The target is an AA1-like domain-containing protein from Helotiales.

Target sequence: MRLLQLILALGLAMLSQAKMSTDFETHAVGVFEIKDFLVFNVVSTETRDPTTRLNNRTISFVFADPNANTTIKCEDGWTKSATADNTPFSYIYCGAGPNSNGFSSFRFKTYENPGKFDLQLTHSFSDPTHYPPPYNYVQYFAPASFELECSKSRNSARCTLGGPVRAAINQITN

Starting binder: MIEFFLNLSGMSEENREEFLETFFEMLEAYREIKEQGYENPPQKFLEDPEVEKKLKEFIKKFGPNPHEVFVWFDLFVKLL

In silico complex, binder last:
Amino acid sequence: MRLLQLILALGLAMLSQAKMSTDFETHAVGVFEIKDFLVFNVVSTETRDPTTRLNNRTISFVFADPNANTTIKCEDGWTKSATADNTPFSYIYCGAGPNSNGFSSFRFKTYENPGKFDLQLTHSFSDPTHYPPPYNYVQYFAPASFELECSKSRNSARCTLGGPVRAAINQITN
Amino acid sequence: MIEFFLNLSGMSEENREEFLETFFEMLEAYREIKEQGYENPPQKFLEDPEVEKKLKEFIKKFGPNPHEVFVWFDLFVKLL
Repeated sequence: MRLLQLILALGLAMLSQAKMSTDFETHAVGVFEIKDFLVFNVVSTETRDPTTRLNNRTISFVFADPNANTTIKCEDGWTKSATADNTPFSYIYCGAGPNSNGFSSFRFKTYENPGKFDLQLTHSFSDPTHYPPPYNYVQYFAPASFELECSKSRNSARCTLGGPVRAAINQITN
Repeated sequence: MIEFFLNLSGMSEENREEFLETFFEMLEAYREIKEQGYENPPQKFLEDPEVEKKLKEFIKKFGPNPHEVFVWFDLFVKLL
């Protein structure tokens, strides 16, 4: 009973806290900047079942938010086989970065192959100058679509981006 | 906010139990930080590498964005 009462009280409090600041018209918001993009795929065969292929996949990039003057490296790895696909459609935490007062994360919105996918990028940080407490912890969101240049070898693909990408922020919450 | 309840309602019994157990373990650590009066509790919470790893794994498994987890922490600290 106590846990259910806490969940109900949390729900009511969360609804109250859902109100957002309306002060966004007095504050210009820039874009996210993404560079040094690398997606890598290596195919291996499990020793117990040599007909079973295992894809070991990684992603890495540099994620900058000029609005908070932050830069951090985002990275993750996952596997895909005939029986399991661990592509991260849930958020991946990139970290807070040195001297940062916030944190960044990303997830796949779509994933077609190592060279073609969409990401949802986010950065949360404290900005009491533009968002008065208690609304000072804000989260910026930006989607981005990627088509990378891939080079292939026998059992691998290495996909990179020729230049930086700007991702327009299209949602803010606090 | 609504997402916390939606996550719970859509989970198997085993996943729900793990979600709540892990969430409240992290919440206790966060509450201690809030009680000590640190200026930036999320940053202080993430300074412990084991805590950061646990949060990263929690988010990857259950799907909330990291910002929402800290919003939930702040709400529960007020209620408990």

Every structure and outcome here reflects a computed prediction of the interface, and none comes from an experiment.

## H67S

With H67S, is binding to the target tightened or loosened? Loosened, by the look of the prediction. The edit replaces an imidazole ring in the binder's fifth helix with a small hydroxyl side chain. Neither the mutant nor the starting design, our first reference, docks convincingly, so contacts cannot explain the decline.

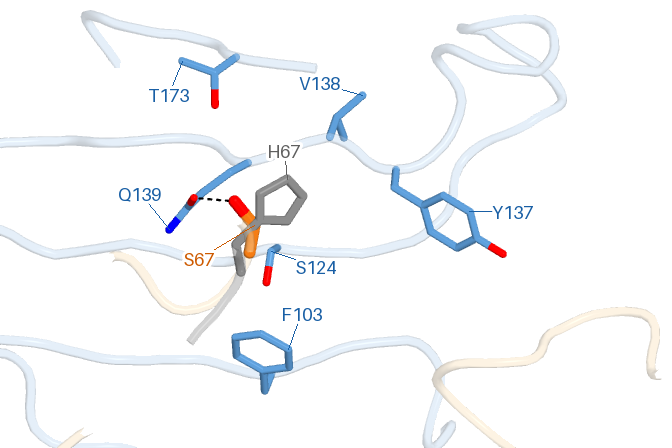
H67S is shown near target S124, Y137 and Q139, with the old side chain gray, the new one orange and target residues blue. Dashes in these pictures mark polar contacts in a single prediction; the text goes by what most predictions agree on, which may be fewer bonds.

## H67F

Does H67F impair binding? Yes, binding is predicted to suffer. Phenylalanine keeps a ring at this position but gives up histidine's hydrogen-bonding nitrogens. That may matter, though there is no reliable pose in which to check.

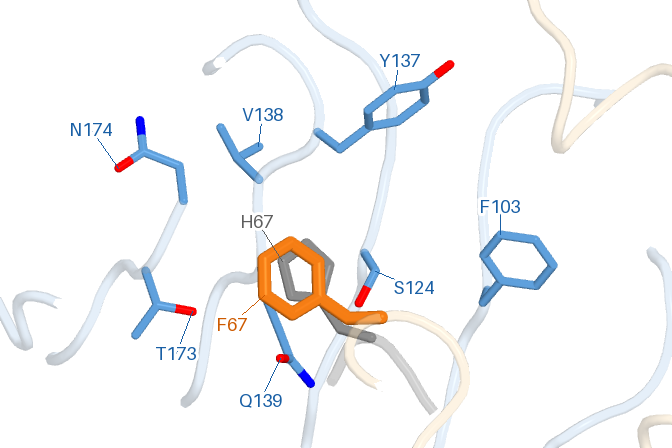
H67F is shown with target F103, S124, Y137 and Q139.

## K60P

How does K60P fare against the target compared with the reference? It fares worse in the prediction. Proline removes a positive charge from the binder's fourth helix and tends to disrupt helical backbones. Either could contribute, but the binder's placement remains uncertain.

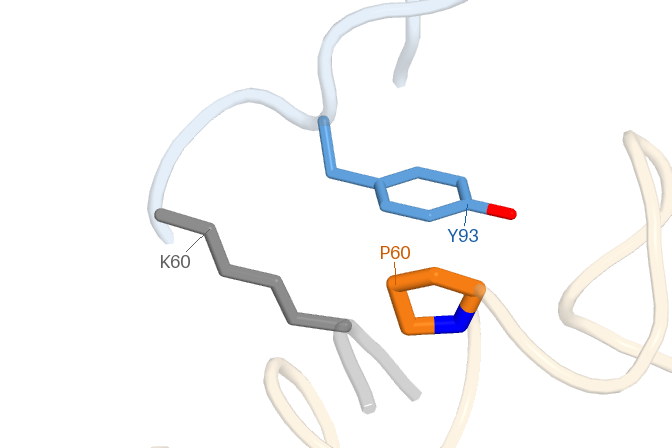
K60P is shown near target Y93, with the old binder laid onto the new pose.

## K60E+W72F

Does K60E+W72F tighten or loosen binding? It appears to loosen it, as modelled. The mutant reverses a charge in the fourth helix and shrinks an aromatic side chain in the fifth. It has no dependable pose, and the effects of the edits cannot be separated.

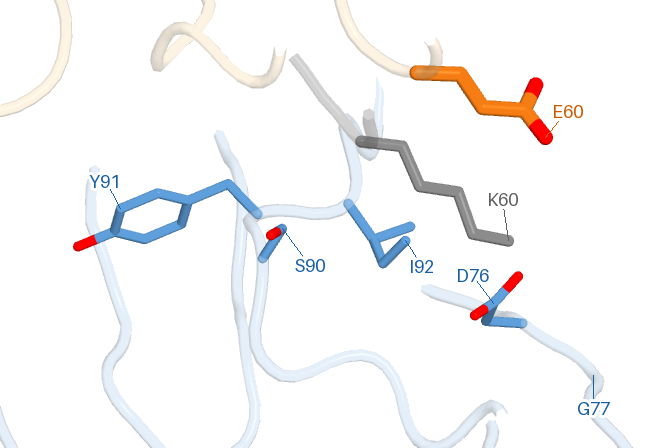
K60E is shown with target D76, G77, Y91 and I92.

## E39D

Is binding impaired by E39D? No, predicted binding stays about the same. This binder loop residue keeps its negative charge and shortens by one carbon. The docking is still unresolved, and the edit is not kept.

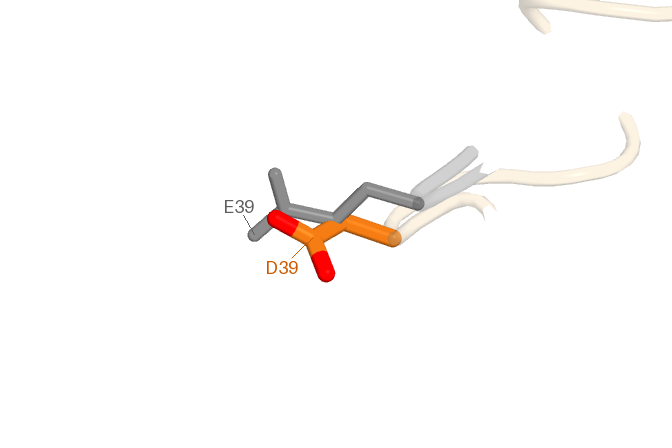
E39D is shown, with no target residue close enough to draw.

## I59V

How does I59V compare with the reference? It is predicted to fare about equally. Valine trims a carbon from a branched, nonpolar side chain in the fourth helix. Since neither version settles on the target, the tie says little about what this position prefers, and I59 stays.

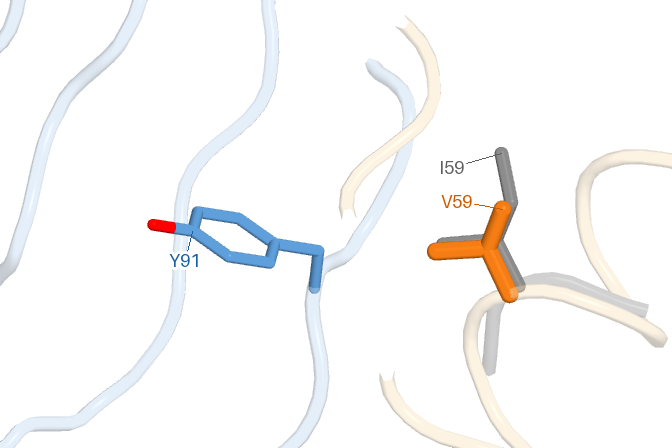
I59V is shown beside target Y91.

## K60D+F70V

With K60D+F70V, is binding tighter or looser? Looser, according to the prediction. Binder position 60 again turns acidic, while the fifth helix loses an aromatic ring. Every replacement of K60 so far has come with a decline, but without a trustworthy pose or separate mutants, neither edit can take the blame here.

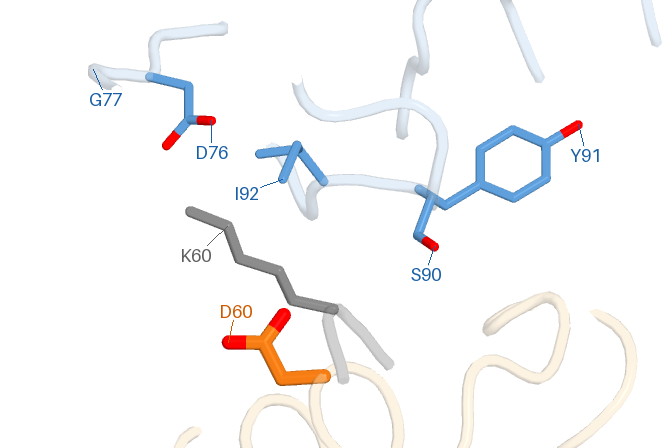
K60D is shown with target D76, G77, Y91 and I92.

## L46M+H67N

Does L46M+H67N impair binding? Yes, it is expected to. Methionine puts a more flexible chain in the binder's third helix, and asparagine keeps position 67 polar without a ring. No credible interface emerges to tell these effects apart, and the starting design remains the reference.

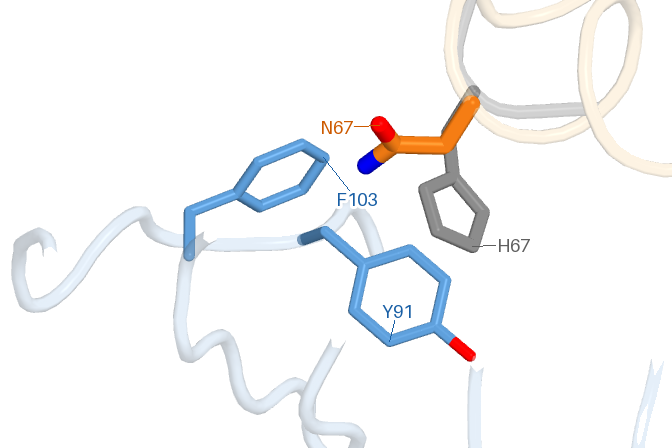
H67N is shown near target Y91 and F103, with the old binder laid onto the new pose.

## Q43M+V71I

How does Q43M+V71I fare against the reference? It fares far better in the prediction. A well-defined pose appears, with M43 of the binder's third helix resting against target N101, G102 and F103. A flexible, nonpolar methionine plausibly suits this patch, where glycine leaves room beside an aromatic ring.

Binder I71, in the fifth helix, makes no consistent target contact here. It could still help indirectly, so the credit belongs to the pair. Both edits carry forward in the new reference.

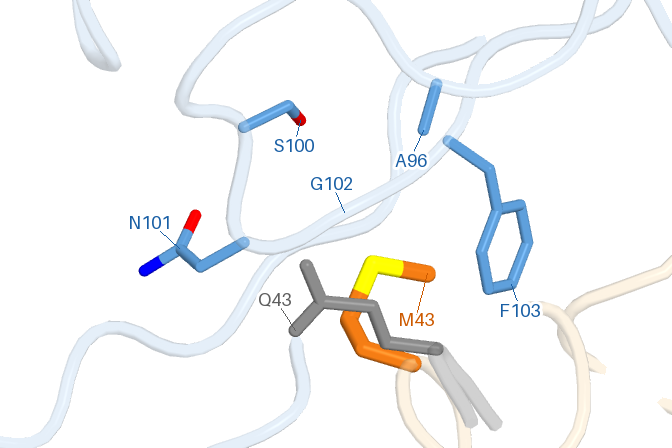
Q43M is shown with target N101, G102 and F103.

## E52L

Is binding tightened or loosened by E52L? Loosened, the prediction suggests. In the reference, E52 of the binder's fourth helix lies against target Y93 and hydrogen-bonds to it. Leucine preserves the packing but cannot form the bond. Binder K60 also loses its salt bridge to target D76 and its contact with target I92. Nonpolar contact alone seems insufficient at position 52.

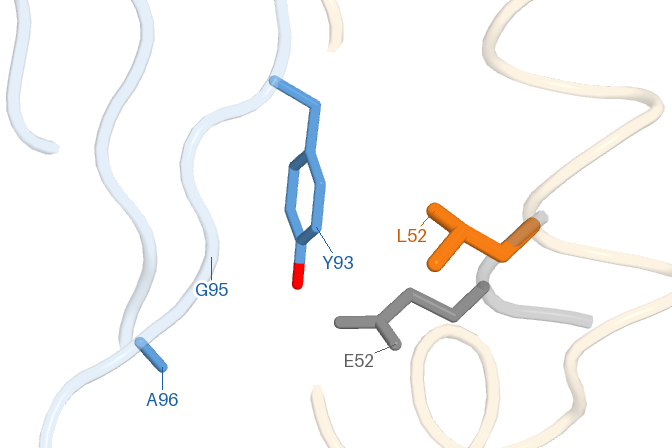
E52L is shown with target Y93, G95 and A96.

## P66I

Does P66I impair binding? Yes, modelled binding weakens. P66, at the start of the binder's fifth helix, sits against target Y91 and F103. Isoleucine keeps F103 but trades Y91 for Y93.

Elsewhere, binder P42 moves from target Y137 to F103, and binder E52 gains a hydrogen bond to the backbone of target A96. However, binder N40 loses its bond to the backbone of target N101, and binder M43 loses contact with that residue too. Proline's compact ring may seat the helix in a way isoleucine cannot.

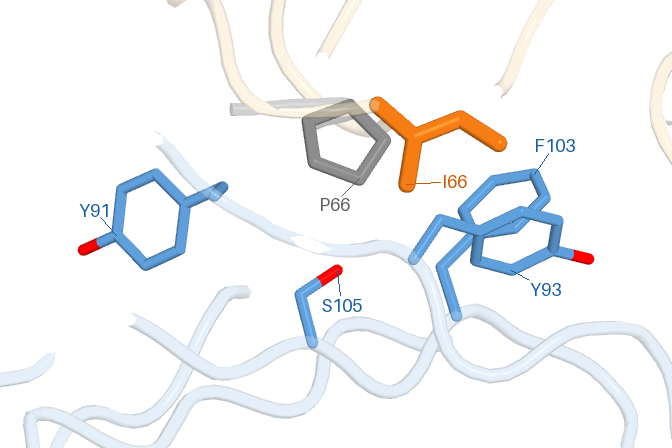
P66I is shown with target Y91, Y93, F103 and S105.

## M11L

How does M11L fare compared with the reference? It is predicted to fare far better. Neither side chain at this binder loop position touches the target consistently, yet the pose shifts and binder F70 gains contact with target Y137. Leucine, being less flexible, may change how the binder packs internally, though the contacts do not establish a cause. This mutant becomes the reference.

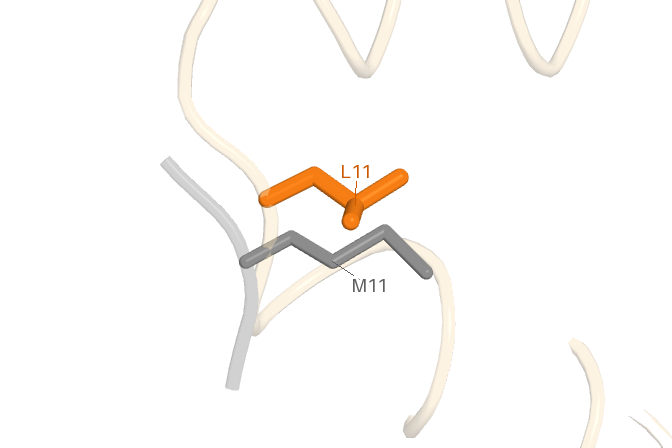
M11L is shown, with no target residue near enough to include.

## N7F

With N7F, is binding tightened or loosened? Tightened, by the look of the prediction. This residue in the binder's first helix has no lasting target contact before or after the edit, but binder L55 now meets target Y93. The phenyl ring might support the binder's fold and so help position its binding face. N7F joins the reference.

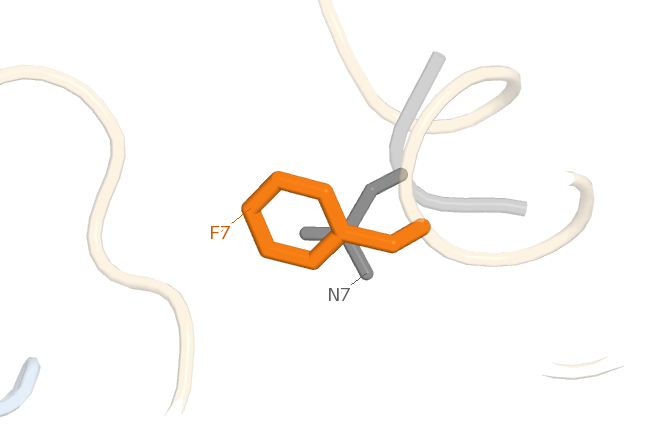
N7F is shown, with no target residue within drawing range.

## P66K

Does P66K impair binding? Yes, severely in the prediction. Binder P66 now nestles against target Y91, F103 and S105, and with lysine the binder no longer docks reliably. A long, charged chain probably fits poorly in this largely aromatic site. Together with P66I, this suggests that proline's shape or rigidity matters as well as its nonpolar surface.

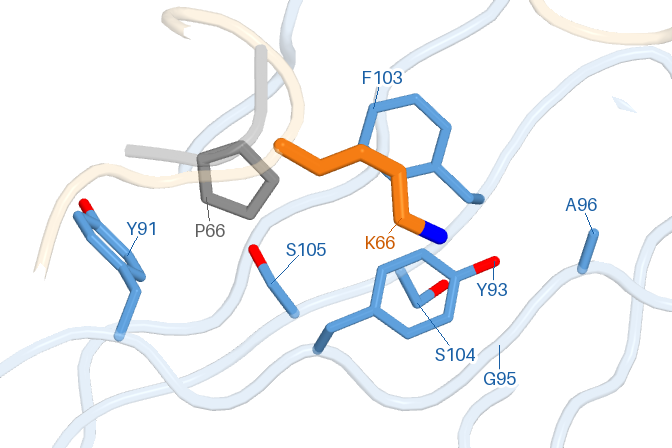
P66K is shown near target Y91, F103 and S105, with the mutant laid onto the earlier design's pose.

## E52S

How does E52S compare with the reference? It fares worse, as computed. Binder E52 packs against target Y93 and hydrogen-bonds to both that residue and the backbone of target A96. Serine only grazes Y93, and the pose shifts. Serine appears too short and leucine lacks a polar tip, whereas glutamate supplies both reach and hydrogen bonding.

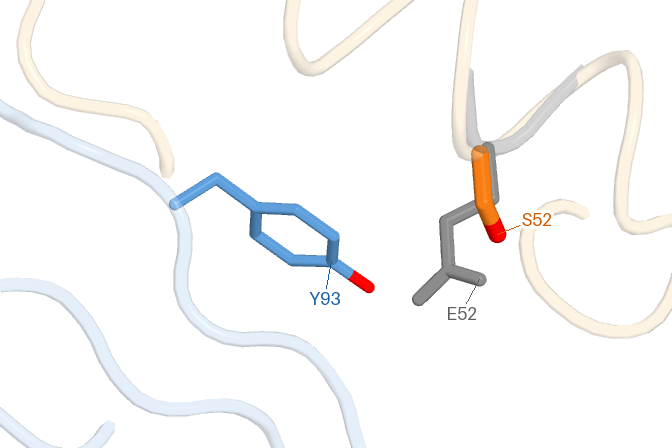
E52S is shown near target Y93, with the old binder laid onto the new pose.

## L46E

Does L46E tighten or loosen binding? It loosens predicted binding. L46, in the binder's third helix, contacts target Y93 and F103. Glutamate keeps Y93 and adds hydrogen bonds to it and to the backbone of target A96, but gives up F103.

The pose shifts, separating binder N40 and M43 from target N101, and binder P42 from target Y137. The new bonds apparently do not repay the lost packing and the disturbance nearby.

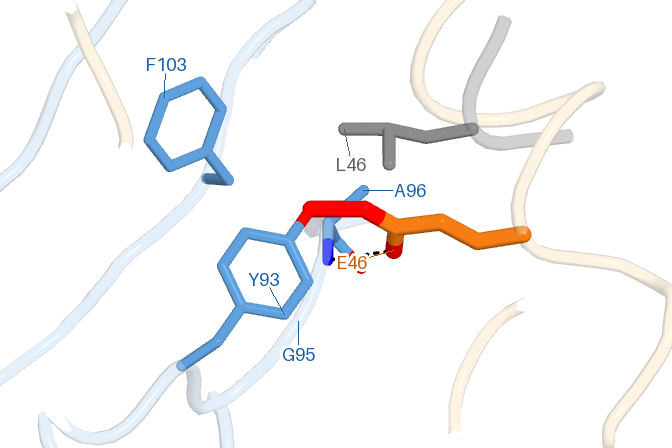
L46E is shown with target Y93, A96 and F103.

## N65V

Is binding impaired by N65V? Yes, predicted binding falls sharply. N65, in the loop before the binder's fifth helix, leans on target Y91 and hydrogen-bonds to target Q139. With valine, no dependable pose remains. Its side chain cannot make that bond, and losing asparagine may also unsettle the turn into the helix.

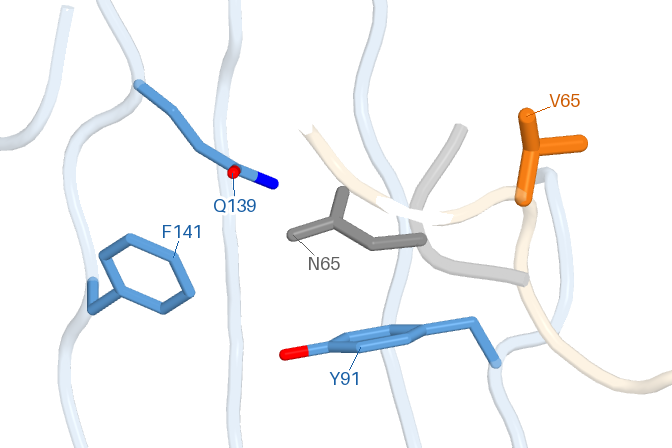
N65V is shown near target Y91, Q139 and F141, with the mutant laid onto the earlier design's pose.

## K60W+N65A

How does K60W+N65A fare against the reference? It fares far worse in the prediction. Binder K60 forms a salt bridge with target D76, hydrogen-bonds to the backbone of target G77 and lies along target I92. Tryptophan removes the charge, while alanine removes the amide that links binder N65 to target Q139. The docking becomes unreliable, and either edit or both could be responsible.

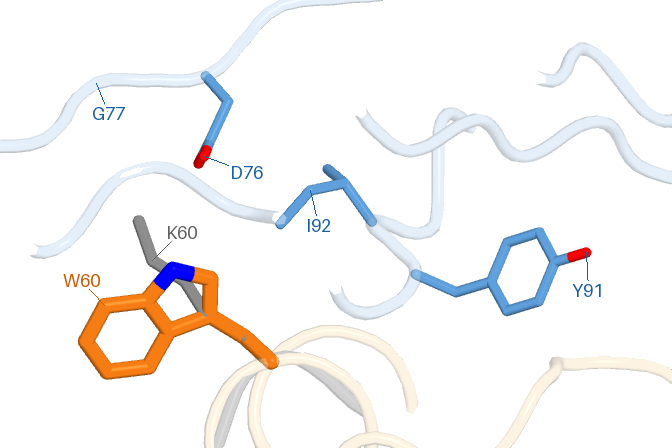
K60W is shown near target D76, G77 and I92, with the mutant laid onto the earlier design's pose.

## What the target wants

The best design carries N7F+M11L+Q43M+V71I. It has a confidently modelled interface and is predicted to bind far better than the start.

Final binder: MIEFFLFLSGLSEENREEFLETFFEMLEAYREIKEQGYENPPMKFLEDPEVEKKLKEFIKKFGPNPHEVFIWFDLFVKLL

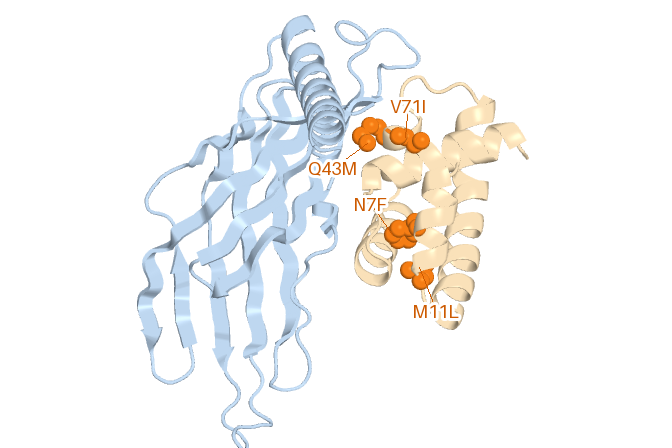
The final complex is shown with the target pale blue, the binder pale orange and the changed side chains as orange spheres.

The predictions favor nonpolar cover for the target's aromatic residues Y91, Y93, F103 and Y137. Binder L46 and L55 meet Y93, I59 meets Y91, and P42, F70 and, in the final pose, I71 meet Y137. L46 and F70 also cover F103, as does the compact proline at binder position 66, which reaches Y91 too. Binder M43 fits against target N101 and G102.

Around this packing, they favor polar side chains with specific partners. Binder E52 bonds to target Y93 and the A96 backbone, K60 pairs with target D76, N65 bonds to target Q139, and N40 to the target N101 backbone. Binder H67 bonds to target S124 while lying along target Y137, V138 and Q139. Support for K60 and H67 is less direct, since their replacements came with other edits or without a reliable pose.

The predictions argue against charge at binder positions 46 and 66, against giving up P66 even for isoleucine, and against shortening E52 or removing the polar groups at 52 and 65. They also favor looking beyond the interface, where the hydrophobic residues F7 and L11 improve modelled binding without steadily touching the target.